# Designing a Minibinder for GntX

The target is the bacterial DNA utilization protein GntX.

Target sequence: MRWTALAFTHLAEILSPSRCAACDSLLDRRALLCAICASTVLRWSGDGNPLAFGHYGGALSSALLRLKYGNRPDLGAALGQLLVPVVLAHLTPRDVDLVIPVPVPYDRLVQRGYNQSALIGRPLASALMARLETRALARKDGSVRQAGLNRSDRLKNLQGAFVLRAPKRVRGKRVVLVDDVRTTGATLQACEDLLLKGGADVVATAVVARTELFES

Starting binder sequence: MDIKELVKEIKKKFKPNVSKSIEEKIKKVDKKELEEKIKKVLKKNGMPDTPENQIHVLFLILEEEF

This is the structural model for those sequences.
């Protein structure tokens, strides 16, 4: 019934009005951000490794913190929708078999209740007509922590932090690897290396926000 | 802001389990190096040096560390 679908759309807007993902103000239309918060977003225009929607900061980082620490898992799909046009500018559905989110440690998954990168990856998987594969990669619990802020020390800490549980799920598959923020690139590199060793073809990596977080 | 002031602001904005986790991580790093890292990240990325951006960068740094 066409007119019942229209009525449902209007009822959903009345019963669950849109709010700004960064500041929670009521919106008078469907949008992710109010006009003030949107003006603080700087779109990413550099290289595509990873593909990115914007620079970390302003409203984009506010929304990401609310997703991760504010018990707002609904923001994952919204933020993932921002990435969809960025990814589709470079890939089509015939190019991708799997979308794989960077995993979180099990204790953080229990504490937070979700993997934010999986929530971000779901609209990407849908748009690419790919499967969201959440169980092939895992983060090991109980990793040794080192008090280092440089990229080289981060890479050493992360080389053993991930495991590829099910290599046959990824062998011969074309994969988009997704995370919420690229900081040093160490996490993405560690996950990508494991997928390549498992026989996957990582055709793109994608994040909502990029920043440069490294030591000289 | 110094680290003590940032922690006060985090306690205002986040639930106790989040702020406690941040405080525990801060104890494991050199606070002066952390403050300098925050400033370098803000400058490198062209981010205005506001308390909000300092908090956001602090969360990122601690996530990379731990």

All structures and outcomes here are computed predictions, and none has been confirmed by experiment.

## Helix 3 and the target's C-terminal loop

The first candidate carries N45Y. In the starting binder, which serves as the baseline, N45 lies against the target's T211 and E212, forming hydrogen bonds with T211 and the E212 backbone. The candidate is far inferior by the score, and no reliable bound arrangement emerges. A tyrosine ring is probably too bulky to reproduce the close bonding of a small amide.

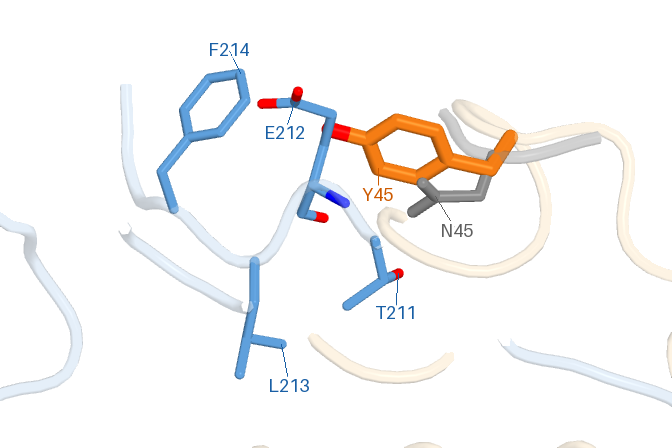
Binder edit N45Y is overlaid on the earlier pose near target T211, E212, L213 and F214, with the old side chain gray, the new one orange and target residues blue. These views use one predicted model apiece and draw its polar contacts as dashes; a bond that most other predictions lack is treated as absent in the text.

Next door, K44R replaces a binder lysine that rests against the target's E212. By the score, this candidate is superior, and it becomes the baseline. The arginine still meets E212, but also lies along the target's F214 and E215 and donates a hydrogen bond to the L213 backbone. Its longer reach and broad guanidinium group appear to suit this acidic loop. Elsewhere, binder F14 gains contact with target L65, and binder L60 with target T211.

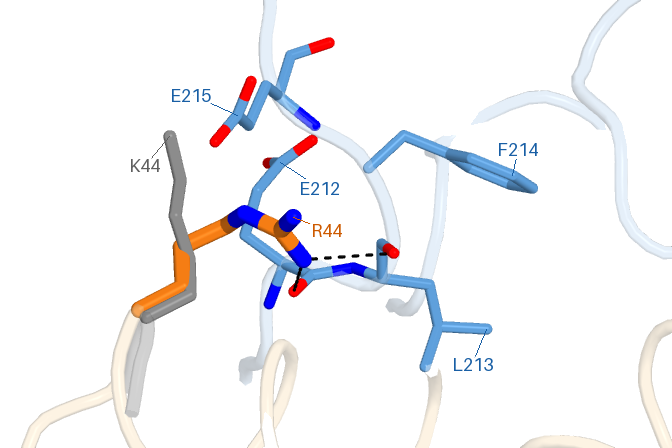
Binder edit K44R is shown beside target E212, L213, F214 and E215.

## Helix 4 and the surface around target Y56

The next candidate combines R44Q, H56Y and E63Q. Binder R44 holds the loop just described, and binder E63 forms a salt bridge with target K68. Binder H56 sits against the target's Y56, S61, S62 and L65, with hydrogen bonds to both serines and, through its backbone, to Y56. The result is far inferior, with no dependable placement on the target. Lost charges or crowding by the tyrosine could be responsible, but the edits cannot be judged separately.

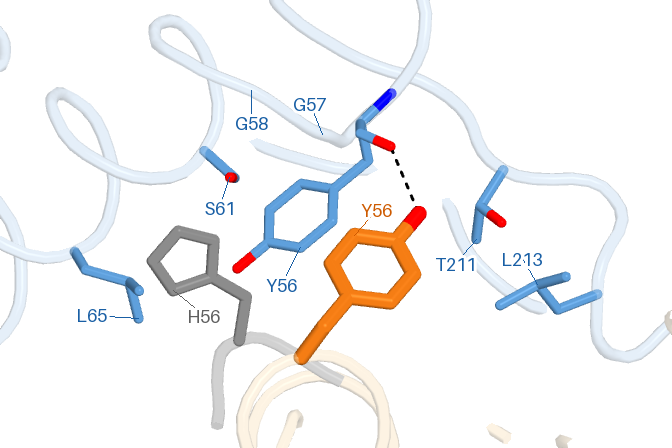
Binder edit H56Y is shown near target Y56, G57, G58, S61 and L65.

L60D changes a binder leucine that nestles among the target's Y56, V181, T183 and T211. This candidate also scores as far inferior, and its binding position is uncertain. Aspartate likely pays heavily for burying a charge against ring and methyl groups that cannot replace the water around it.

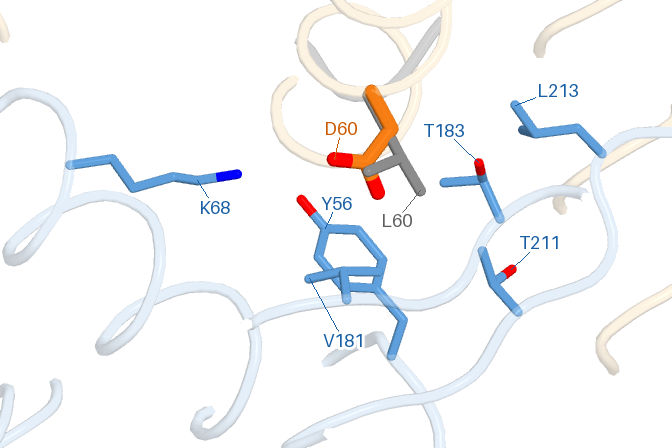
Binder edit L60D is overlaid on the earlier pose among target Y56, K68, V181, T183, T211 and L213.

L60V puts a smaller hydrophobic residue into the same patch. It proves far inferior to the baseline. Valine keeps the target's Y56 and T183 and picks up L213, but no longer reaches V181 or T211, while binder K37 gains contact with target F214. Hydrophobicity alone seems insufficient, and the side chain may need more volume to fill the site.

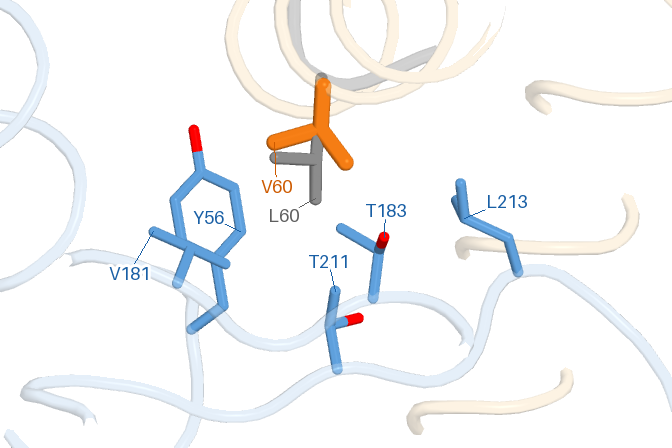
Binder edit L60V is shown among target Y56, V181, T183, T211 and L213.

## The edges of the interface

In the binder's helix 2, N17Y replaces an asparagine that only grazes the target's Q111. The score rates the candidate inferior. The tyrosine does settle against Q111, so an added contact need not be an improvement. The contacts offer no clear reason for the decline.

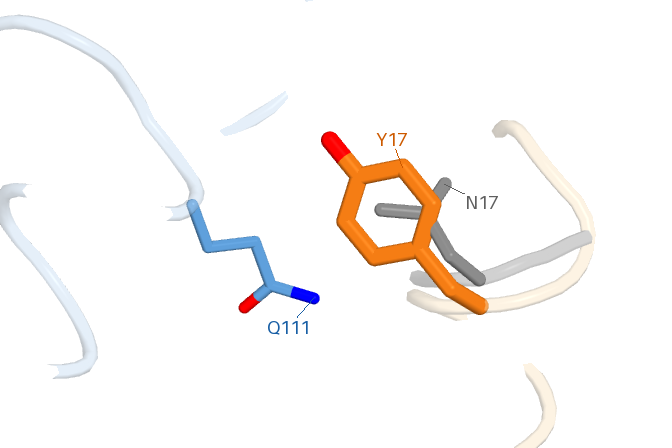
Binder edit N17Y is shown beside target Q111.

E64D shortens an acidic residue near the end of the binder's helix 4. The glutamate touches the target's R154, T184 and L213 and forms hydrogen bonds with T183 and T184. The candidate is essentially level with the baseline and is not adopted. Aspartate gives up the threonine bonds but stays against L213 and forms a salt bridge with R154, so one polar interaction may compensate for another.

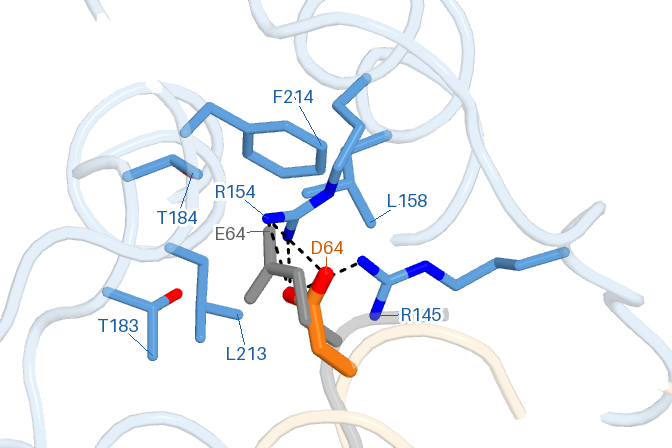
Binder edit E64D is shown near target R145, R154, T183, T184 and L213.

E33D makes the same substitution in the binder's helix 3, at a residue with no lasting target contact. The score is practically unchanged, and the baseline stays. Aspartate likewise finds no stable partner, as might be expected of a conservative change outside the interface. The hydrogen bond from binder E64 to target T184 disappears at no apparent cost.

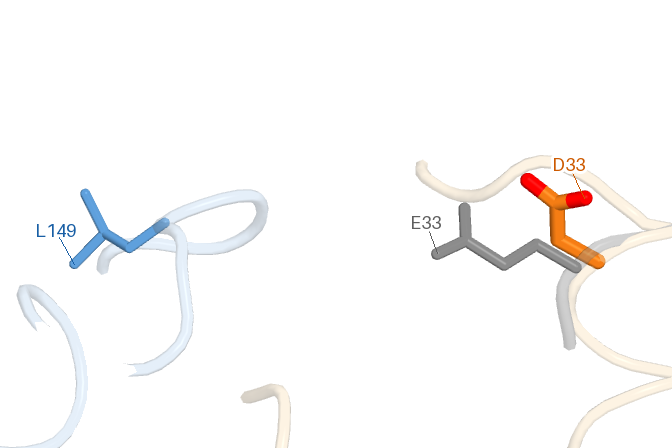
Binder edit E33D is shown with target L149.

## Helix 4 between target K68 and T183

F59L, L60A and E64K are tested together. Binder F59 lies against the target's L65 and Y69, L60 fills the patch beside target Y56, and E64 bonds to target T183 and T184. By the score the combination is far inferior, and the model cannot place it with confidence. The valine result makes alanine at position 60 a plausible cause. However, losing the aromatic ring or bringing a lysine near target R154 could also contribute.

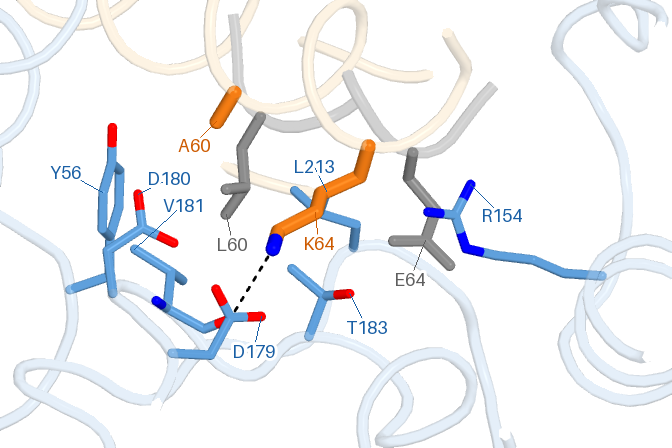
Binder edits E64K and L60A are shown near target Y56, R154, D179, D180, V181, T183 and L213.

Another candidate joins K28L, N45A and E63R. Binder K28 has no consistent target partner, whereas N45 bonds to target T211 and E212, and E63 pairs with target K68. This set is far inferior as well, leaving no trustworthy complex to inspect. Alanine cannot make the amide's hydrogen bonds, and arginine would be expected to repel K68, though neither effect is isolated here.

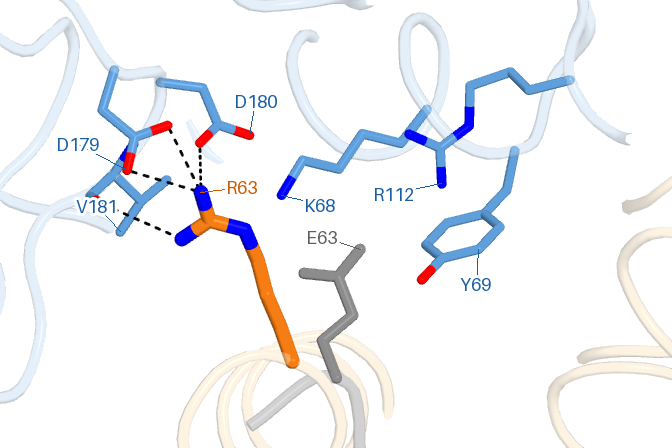
Binder edit E63R is shown near target K68, Y69, R112, D179, D180 and V181.

E63L, made alone, replaces the glutamate that pairs with target K68. The candidate comes out inferior. Leucine leans on the target's Y69, while binder E64 takes over the salt bridge with K68. In doing so, E64 leaves the target's T183, T184 and L213 and approaches the like-charged D180. An acid at position 63 probably serves both to satisfy K68 and to leave its neighbor free for other partners.

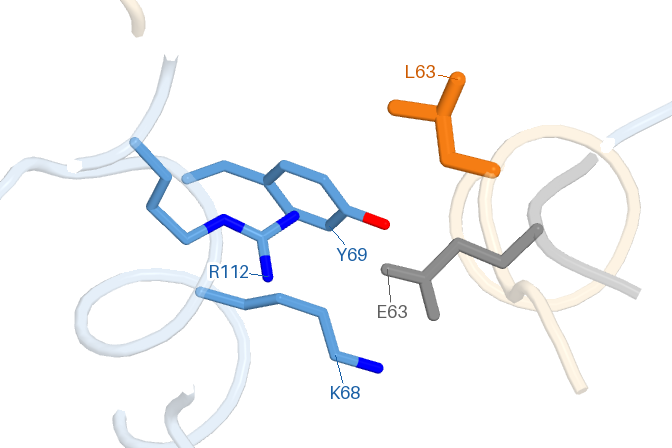
Binder edit E63L is shown beside target K68, Y69 and R112.

## Around target S61, L65 and Y69

H56S replaces the binder histidine that spans the target's Y56, S61, S62 and L65. The candidate is superior by the score and becomes the baseline, now carrying K44R and H56S. Serine retains the contact with Y56, the backbone hydrogen bond to it and the hydrogen bond to S61, but gives up S62 and L65. Binder E64 also settles against target T183 and loses its bond to T184. A small hydroxyl side chain may supply the useful bonding while letting the helix sit more comfortably.

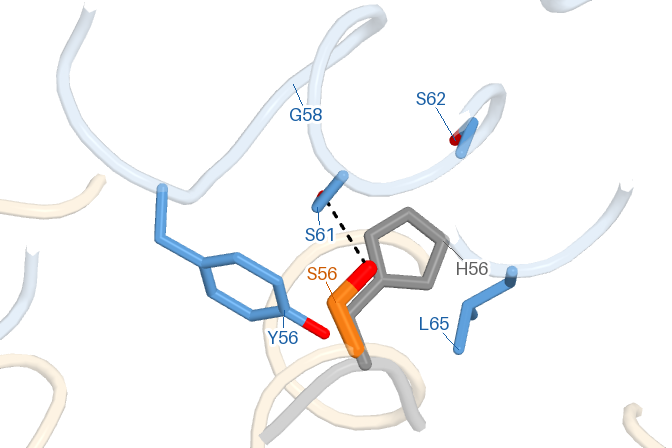
Binder edit H56S is shown beside target Y56, G58, S61, S62 and L65.

F14I alters a binder loop residue whose ring rests on the target's L65 and Y69. The score finds this candidate far inferior. Isoleucine keeps Y69 but loses L65, and other contacts shift: binder K15 meets target N71, binder E64 pairs with target R145, and binder E65 loses its bond to the target's G148 backbone. The broad, flat ring probably covers this hydrophobic surface in a way that a shorter, branched side chain cannot.

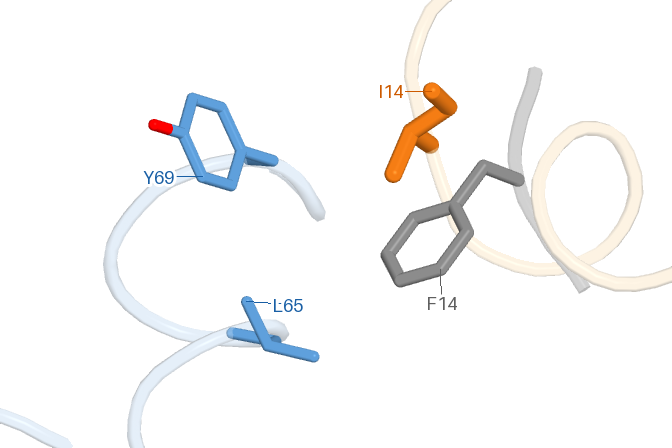
Binder edit F14I is shown beside target L65 and Y69.

## Target L149 and the patch beside T183

K15P, N17H and E65L arrive in one candidate. In the baseline, binder K15 and N17 have no persistent target contacts, while binder E65 lies against the target's G148 and L149 and forms hydrogen bonds with their backbone. The combination is superior, and all three edits join the baseline. P15 only brushes target Y69, H17 only brushes target Q111, and L65 rests against target L149 without the former hydrogen bonds. A leucine pair may suit that spot, and proline may stiffen the binder's loop, but no single edit can be credited.

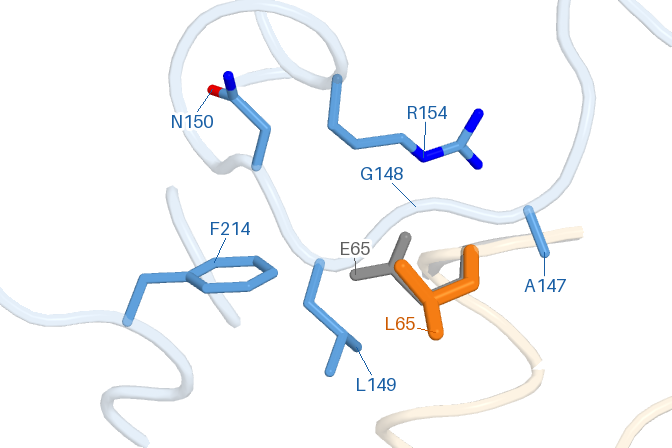
Binder edit E65L is shown near target A147, G148, L149, N150, R154 and F214.

L60I exchanges the binder leucine, which now contacts the target's Y56 and T183, for its isomer. The two are about equal by the score, so leucine stays. Isoleucine keeps both partners and adds target L213. Valine touched these same residues in an earlier baseline and fared much worse, so the contacts alone do not explain the difference. Side-chain volume is a reasonable guess.

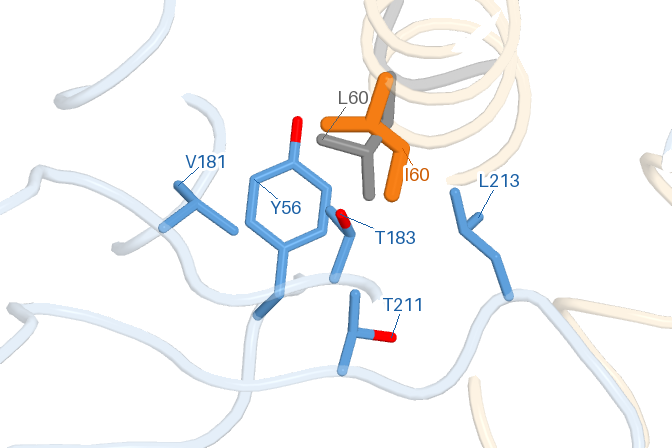
Binder edit L60I is shown among target Y56, V181, T183, T211 and L213.

## What GntX wants from a binder

The best design carries K15P, N17H, K44R, H56S and E65L. It is far superior to the starting binder by the score, and its interface is predicted with confidence.

Final binder sequence: MDIKELVKEIKKKFPPHVSKSIEEKIKKVDKKELEEKIKKVLKRNGMPDTPENQISVLFLILEELF

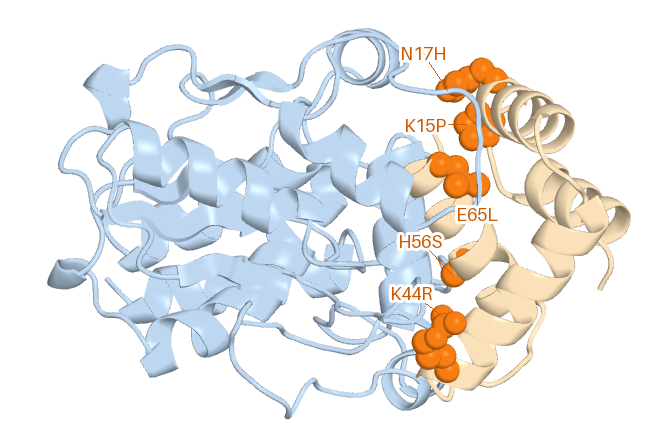
The final complex is shown with the target pale blue, the binder pale orange and side chains that differ from the start as orange spheres.

The predictions favor substantial hydrophobic side chains at two sites. Binder F14, together with F59, covers the target's L65 and Y69, while leucine or isoleucine at binder position 60 sits against target Y56 and T183. Leucine at binder position 65, beside target L149, belongs to a successful combination but is untested alone.

Around these sites, the predictions favor well-fitted polar residues. Along the target's C-terminal loop, binder position 44 prefers arginine, which forms a salt bridge with E215 in the final model, and N45 bonds to T211 and the E212 backbone. Serine suits binder position 56, next to target S61. Glutamate suits position 63, where it ultimately pairs with target K68 and R108 and bonds to Y69. Binder positions 33 and 64 accept either acid.

The modelled results argue against tyrosine at binder positions 17 and 45, isoleucine at 14, a small or charged residue at 60, and loss of the acid at 63. They reward side chains that match each site in size and chemistry, even when those side chains touch less of the target.